Tuning an antibody Fv against a TumE family protein

The target is a bacterial toxin-antitoxin system protein of the TumE family: MLILKLLSDADFIVSYEVHDYRQWDRGFYYNIRIVFIDSSMLIAREYIDEPQRDYSFHWQNSDNKLLKRWDNAPHYRELMTFPYHMHMESWVIESMVVSLEDVLTQIEGILKDKKS

The starting Fv, numbered sequentially along each chain (H: heavy, L: light, target residues unprefixed): VH: DVQLQESGPSLVKPSQTLSLTCSVTGDSIINFDLSWIRKFPGNRLEYMGYVALGRHIFYNPSLKSRISITRDTSKNQYYLDLNSVTTEDTATYYCANDETGYWGQGTLVTVSA VL: DIVLTQSPATLSVTPGNSVSLSCRASQSVDNNLHWYQQKSHESPRLLIKFANQRASGIPSRFSGSGSGTDFTLSINSVETEDFGMYFCQQRLRLQLTFGGGTKLEIK

The two are predicted to dock like this:
């Protein structure tokens, strides 16, 4: 599982525990708990059944209080308005696709900024 | 502390629908993964269905024409319906949380005329 | 479907002795193999997760080993409270499967 190598190589991660991992012809599902050097935890869940992809990355402190959640985009994102006139065009919904690697990069930045 | 408890009828007649409830306490089911499992007389265990991310349902293919798993997040409950039961559906039915490995106490359902 | 074959079906042991229970998968399940104990009139209790990790509260006399297709549950110095059914379970594939069980009984 390539995800586990990513976790093992990160110096800001103390430990991780795989709570569930399943795979089939068109996809997979995982549920992994990741503990960081500040004792905070990320509950990482990702579901793929091609072409469907859903995820929930839930970051919480040592008291189990939410710090930040990255979730499948439609209810996270509002429409972005272009600053110029657009005839005949509808509003484009901008969706941010977030990977576990992206989330870990953001958490790493936050943790290292706290130290500085 | 998360707890699971199955409830429903203990006796169901053949051709009817078996309906069970799994009540979850100690956490919200919005993010709660759940399995339905049954144990037949003779100690064989059978996975019936699994819910991932609280909303993606995977049914055992041998049951897919007869099984339905639903939930009500306002009541914090999962539901199992098994249609067109026969005496071979007599079993103890469990709900379980894959994350913790804890199972409910189980409820015996007998299918008999 | 992944078939899990447990052996022996019944294992008789005198308390104090050690035993090993086998689970073989028809295809590789990596380390996604779990062990449960079930005593009469009780729900299954998770003993070992992911082949070799003891679940919370499980005595150190229980240990697991193996990967891929061949897995072993070991019980060092069996106690009278250990008698009952033991099941292996895989969760790698979408459809969960269980082994047929090993009954551990007093010799």
């Amino acid at each position: 599982m390539l995800i586990l190598k990513l976790l093992s190589d990160a110096d800001f991660i103390v430990s991780y525990e795989v709570h569930d991992y399943r795979q089939w012809d068109r996809g997979f599902y995982y549920n992994i708990r990741i503990v960081f050097i500040d004792s905070s935890m990320l509950i990482a869940r990702e579901y793929i059944d091609e072409p469907q992809r859903d995820y929930s990355f839930h970051w919480q402190n040592s008291d189990n209080k939410l710090l930040k959640r990255w979730d499948n985009a439609p209810h996270y994102r509002e429409l972005m308005t272009f600053p110029y006139h657009m005839h005949m065009e509808s509003w484009v919904i901008e969706s941010m696709v977030v990977s576990l690697e992206d989330v870990l990069t953001q958490i790493e930045g936050i943790l290292k900024d706290k130290k500085s | 502390d998360v707890q699971l408890q199955e409830s429903g009828p203990s006796l169901v007649k053949p051709s009817q629908t078996l309906s069970l409830t799994c009540s979850v306490t100690g956490d919200s089911i919005i993010n709660f993964d759940l399995s339905w499992i049954r144990k037949f007389p003779g100690n064989r265990l059978e996975y019936m269905g699994y819910v991932a991310l609280g909303r993606h349902i995977f049914y055992n293919p041998s049951l897919k024409s007869r099984i339905s798993i639903t939930r009500d997040t306002s009541k914090n409950q999962y539901y199992l319906d098994l249609n067109s039961v026969t005496t071979e559906d007599t079993a103890t039915y469990y709900c379980a949380n894959d994350e913790t490995g804890y199972w409910g106490q189980g409820t015996l359902v007998t299918v008999s005329a | 479907d992944i078939v899990l074959t447990q052996s022996p079906a019944t294992l008789s042991v005198t308390p104090g002795n050690s035993v090993s229970l086998s689970c073989r998968a028809s295809q590789s399940v990596d380390n996604n193999l779990h062990w449960y104990q079930q005593k009469s009139h009780e729900s299954p209790r998770l003993l070992i997760k992911f082949a070799n990790q003891r679940a919370s509260g499980i005595p150190s006399r229980f240990s697991g080993s193996g990967s891929g297709t061949d897995f072993t549950l070991s019980i060092n110095s069996v106690e009278t409270e250990d008698f009952g059914m033991y099941f292996c379970q895989q969760r790698l594939r979408l459809q969960l499967t269980f082994g047929g069980g090993t009954k551990l009984e007093i010799k």

Every structure and outcome here comes from comparing computed predictions, and none is measured.

1. Problem: Is the H:A52W + H:L53V mutant worse at binding than the starting design? Solution: No, they are predicted to be comparable. H:A52 rests against Y29, and tryptophan also reaches R22 and Y47. Next door, the shorter valine gives up leucine's packing against R45, Y47 and D54. Gain and loss may cancel, and the starting design remains the incumbent, the best so far.

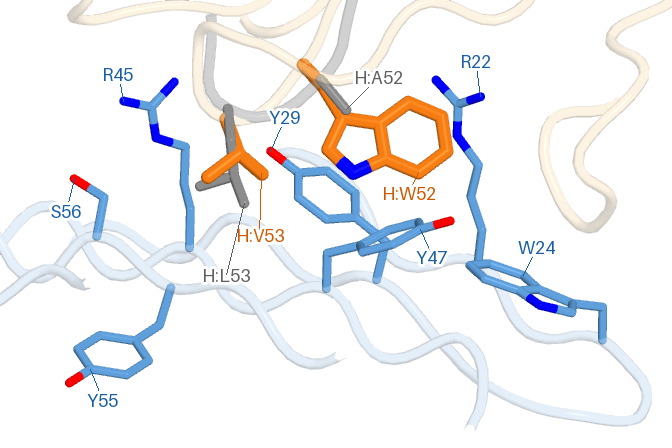
H:A52W + H:L53V near target Y29, R45 and Y47, with the old binder laid onto the new pose, old side chains gray, new ones orange and target residues blue. Throughout, dashed lines are the polar contacts of just the one model drawn; some don't hold up in repeat predictions, and the text doesn't count them.

2. Problem: Is H:D33E + H:Y50A + L:L92K + L:L96R going to bind the target worse? Solution: Yes, it is predicted to be far worse. In the incumbent, H:D33 forms a salt bridge with R45, L:L92 meets Q23, and H:Y50 and L:L96 lie against R22. Removing a ring and adding positive charge beside R22 could hurt, but the mutant cannot be placed reliably, so its contacts are unknown. It is dropped.

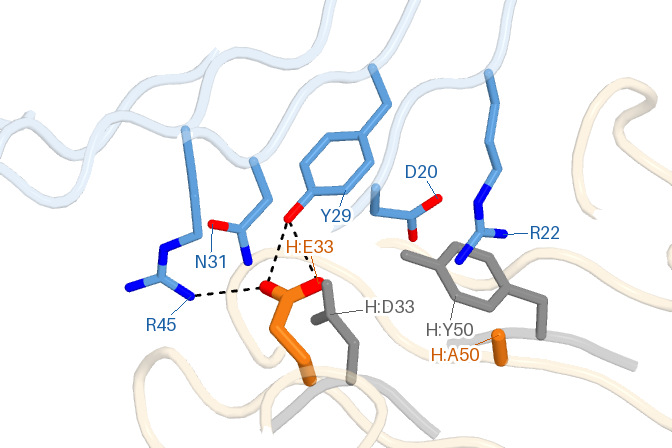
H:D33E + H:Y50A with target D20, R22, Y29 and R45.

3. Problem: H:A52L + L:L94D and the incumbent bind about equally. True or false? Solution: False; the mutant is predicted to bind better. H:L52 spans both Y29 and Y47, whereas L:D94 loses the old contact with W24. A larger hydrophobic side chain against two tyrosines is a plausible benefit, though neither substitution is tested alone. Both carry forward.

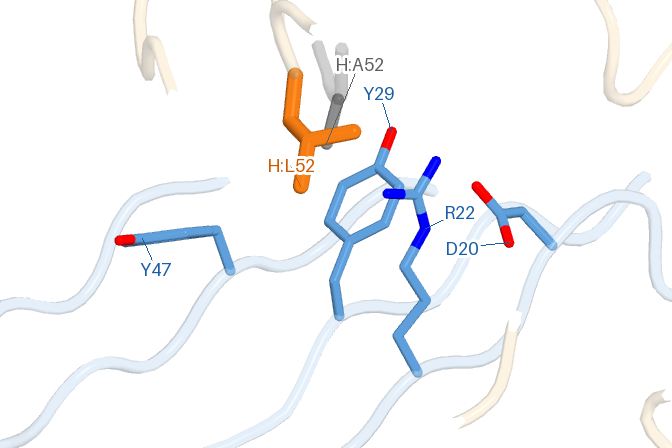
H:A52L with target Y29 and Y47.

4. Problem: What happens to binding with H:R55L + H:H56Q + L:N32D + L:L96P? Solution: Predicted binding falls sharply. H:Q56 preserves a hydrogen bond to D54, but H:L55 cannot replace arginine's salt bridge to that acid. L:D32 loses the hydrogen bond to the Y21 backbone, and L:P96 only grazes R22. Any of these losses could contribute, and the incumbent stays.

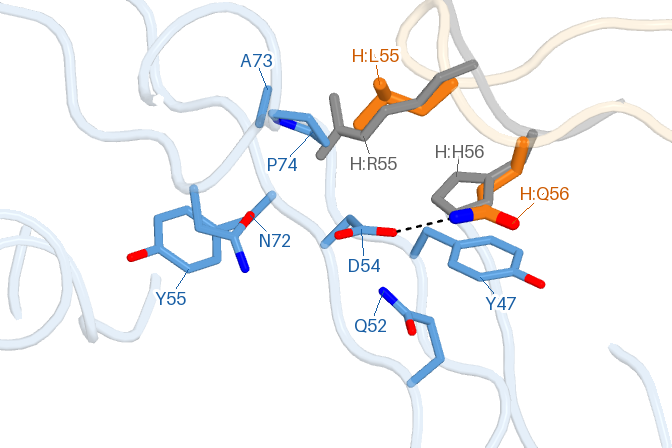
H:R55L + H:H56Q with target Y47, D54 and P74.

5. Problem: True or false: H:D33K + L:L92F makes the Fv a weaker binder. Solution: True, it is predicted to weaken. H:D33 pairs with R45 and hydrogen-bonds to Y29; lysine does neither and brings positive charge close to R22. L:F92 still lies against Q23 but loses the backbone hydrogen bond. The charge reversal seems the likelier cause, and neither substitution is kept.

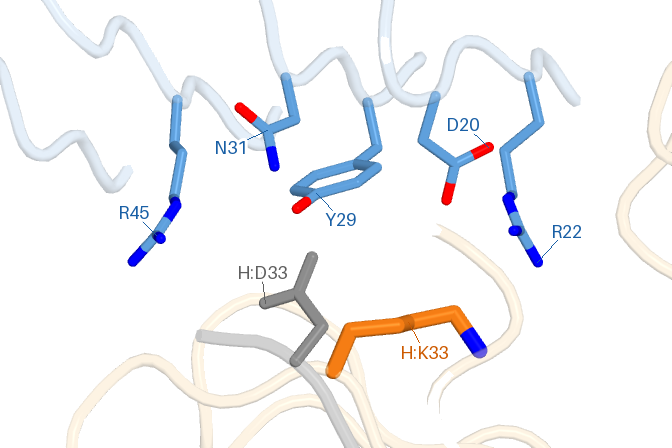
H:D33K with target R22, Y29 and R45.

6. Problem: Is H:N31I + L:F50Y + L:R91S + L:L92F worse at binding than the incumbent? Solution: No, the predictions are comparable. H:I31 trades a hydrogen bond to R69 for packing against I43 and H58, and L:Y50 trades packing along V18 to D20 for a bond to the Y21 backbone, which L:N32 releases. L:S91 loses a salt bridge to D20, and L:F92 loosens from Q23. These exchanges may balance, and the incumbent holds.

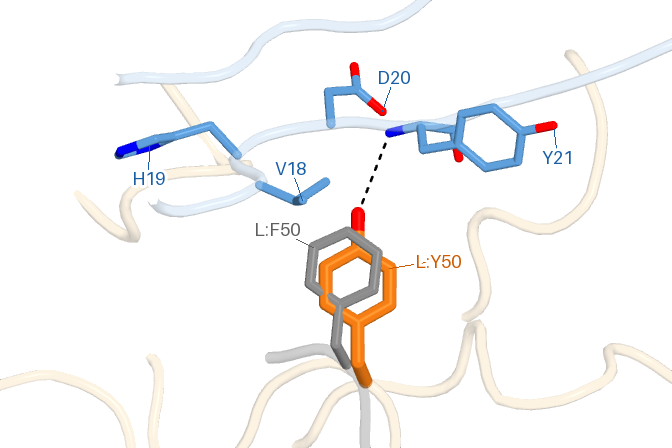
L:F50Y with target V18, H19, D20 and Y21.

7. Problem: Is H:F32D + L:L92Y going to bind the target worse? Solution: No, it is predicted to bind better. H:F32 hardly reaches R45, while aspartate forms a salt bridge with it. L:Y92 keeps the packing and backbone bond to Q23 and adds a further hydrogen bond there. H:I29 also settles against H58 and bonds to R45 through its backbone. Either substitution could help, and this mutant becomes the incumbent.

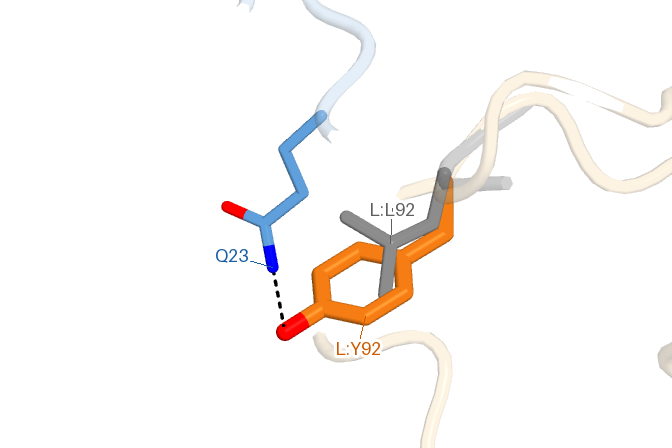
L:L92Y with target Q23.

8. Problem: H:Y50N + H:H56Y + L:N32S + L:R93V binds about as well as the incumbent. True or false? Solution: False; predicted binding is far worse. H:N50 swaps packing against R22 for a hydrogen bond, L:S32 loses the bond to Y21, and L:V93 loses a salt bridge to D25. H:Y56 adds a hydrogen bond to Q52, apparently too little to compensate. Nothing carries forward.

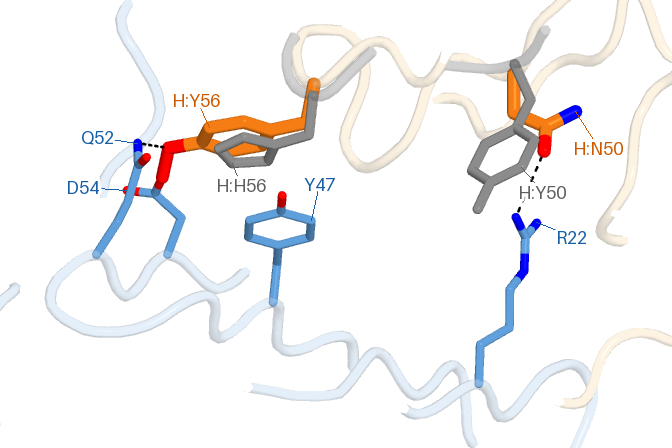
H:Y50N + H:H56Y with target R22, Q52 and D54.

9. Problem: Suppose H:L52I + H:R55G + L:R91Q + L:R93Y goes in. What happens to binding? Solution: It drops steeply in the prediction. H:I52 still meets both tyrosines, and L:Q91 gains a hydrogen bond to D20. However, the salt bridges from H:R55 to D54 and from L:R93 to D25 both vanish, which probably accounts for much of the drop. The incumbent stands.

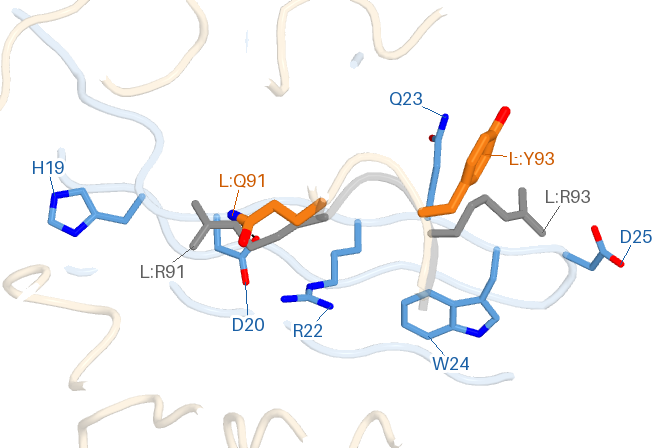
L:R91Q + L:R93Y with target D20, R22 and D25.

10. Problem: True or false: H:I29V + H:E99A weakens binding. Solution: False; predicted binding barely shifts. H:V29 retains the contacts with I43 and H58 and the backbone bond to R45. H:A99 gives up a salt bridge to R33 and hydrogen bonds to H19 and N31, and sits against D20 instead. Those polar contacts may be worth little once the cost of shedding water is paid. The incumbent is unchanged.

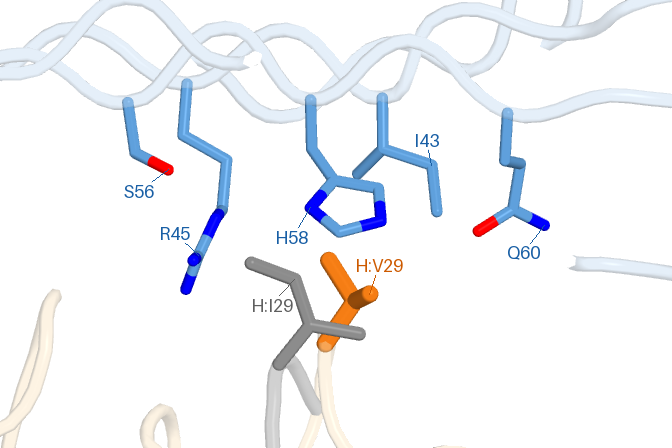
H:I29V with target I43, R45 and H58.

11. Problem: Is the L:R91G + L:R93G mutant worse at binding than the incumbent? Solution: Yes, far worse by prediction. L:R91 only brushes the target in this incumbent, so the clearest direct loss is the salt bridge from L:R93 to D25. Two glycines may also make the loop floppier, and H:I29 loses its hold on R45 and H58. The mutant is set aside.

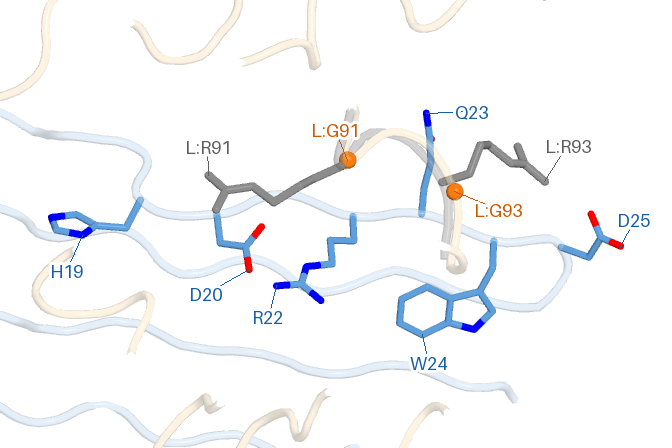
L:R91G + L:R93G with target R22, Q23 and D25.

12. Problem: Is H:L52I + H:L53F + H:H56D + L:D94Y going to bind worse? Solution: Yes, it is expected to be much worse. H:F53 touches more of the target than leucine does, H:I52 keeps its packing, and L:Y94 adds a backbone bond to R22. But H:D56 replaces a hydrogen bond to D54 with a nearby like charge. That repulsion, or crowding by phenylalanine, may outweigh the added contact. The incumbent remains.

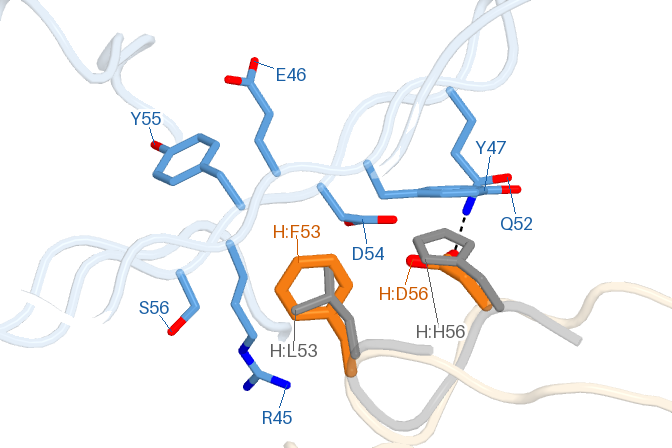
H:L53F + H:H56D with target R45, Y47, Q52 and D54.

13. Problem: L:N32T + L:D94S and the incumbent bind about equally. True or false? Solution: False; the mutant is predicted to bind worse. L:T32 misses asparagine's hydrogen bond to the Y21 backbone. L:S94 only skims W24, which L:D94 lies against in the current incumbent. Both replacements may lack the reach, and neither is kept.

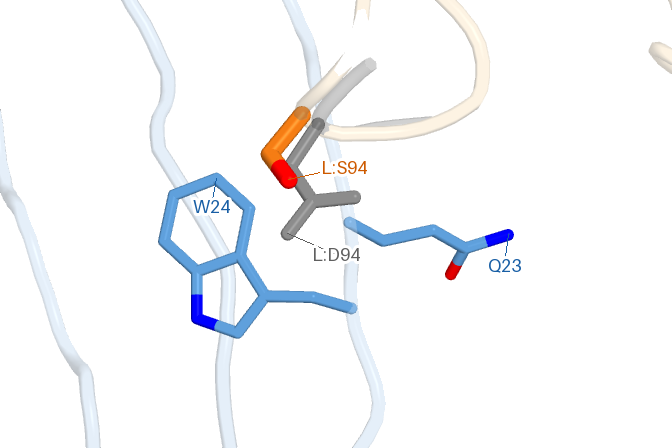
L:D94S with target Q23 and W24.

14. Problem: What happens to binding with H:I29V + H:E99A + L:K49R + L:D94T? Solution: Predicted binding increases. L:R49, a framework residue, keeps lysine's salt bridge to E17 and adds packing and a hydrogen bond to H19. L:T94 maintains contact with W24. The heavy-chain pair behaves as in mutant 10, where it is neutral, so the light-chain pair probably supplies the gain, perhaps helped by H:A99 vacating H19. All four enter the incumbent.

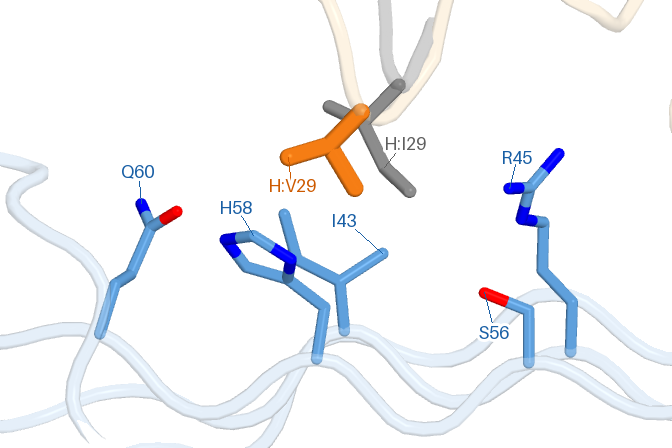
H:I29V with target I43, R45 and H58.

15. Problem: True or false: H:Y50Q + H:H56W makes the Fv a weaker binder. Solution: True, its computed binding is weaker. H:Q50 keeps a hydrogen bond to R22 but loses the ring's packing. H:W56 retains histidine's contacts and extends to M80 and Y84, while H:R55 stops packing against D54. The missing ring or the added bulk could be responsible. The incumbent stays.

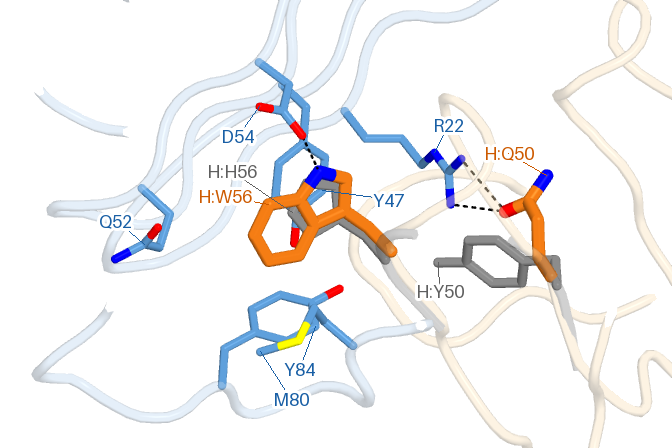
H:Y50Q + H:H56W near target R22, D54, M80 and Y84, with the old binder laid onto the new pose.

16. Problem: Is H:I30A + H:Y50N + H:H56R + L:R49S worse at binding than the incumbent? Solution: Yes, it is predicted to be worse. H:A30 gains contact with I43 and H58, and H:R56 forms a salt bridge with D54. Yet H:N50 scarcely reaches R22, and L:S49 lets go of E17 and H19. The losses appear to dominate, and the mutant is dropped.

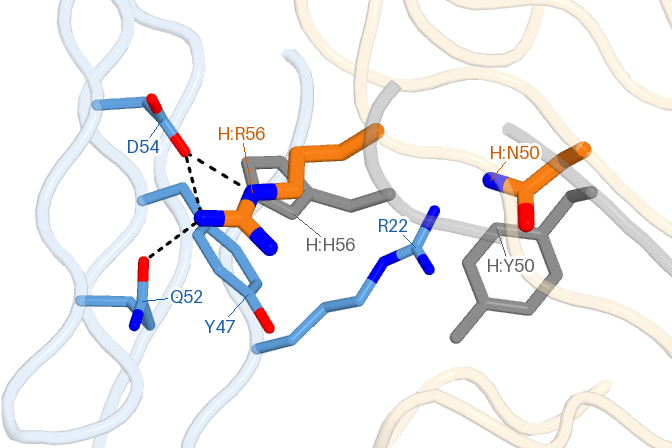
H:Y50N + H:H56R with target R22, Q52 and D54.

The best design is mutant 14, predicted to bind far better than the start, with a confidently modelled interface. It carries H:I29V + H:F32D + H:A52L + H:E99A + L:K49R + L:L92Y + L:L94T: VH: DVQLQESGPSLVKPSQTLSLTCSVTGDSVINDDLSWIRKFPGNRLEYMGYVLLGRHIFYNPSLKSRISITRDTSKNQYYLDLNSVTTEDTATYYCANDATGYWGQGTLVTVSA VL: DIVLTQSPATLSVTPGNSVSLSCRASQSVDNNLHWYQQKSHESPRLLIRFANQRASGIPSRFSGSGSGTDFTLSINSVETEDFGMYFCQQRYRTQLTFGGGTKLEIK

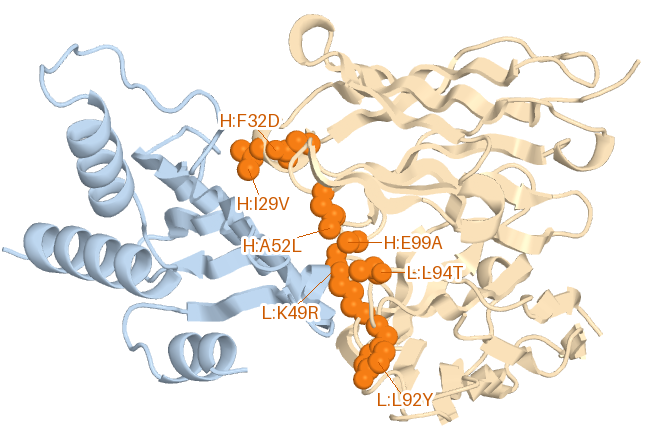
The final complex, with the target pale blue, the binder pale orange and side chains that differ from the start as orange spheres.

What does this target want? The predictions favor matched charges: aspartates at H:32 and H:33 for R45, and arginines at H:55 for D54, L:93 for D25, and L:49 for E17 and neighboring H19. They also favor leucine at H:52 against Y29 and Y47, tyrosine at H:50 and leucine at L:96 around R22, and a branched hydrophobic side chain at H:29 against I43 and H58. Histidine at H:56 and asparagine at L:32 supply hydrogen bonds to D54 and the Y21 backbone.

The predictions argue against adding positive charge beside R22, placing an acid beside D54, or removing the salt bridges to D54 and D25. Every mutant that replaces H:Y50, H:H56 or L:N32 fares worse, even when a bulkier residue touches more of the target. Because the substitutions all come in groups, these preferences for individual positions remain inferences.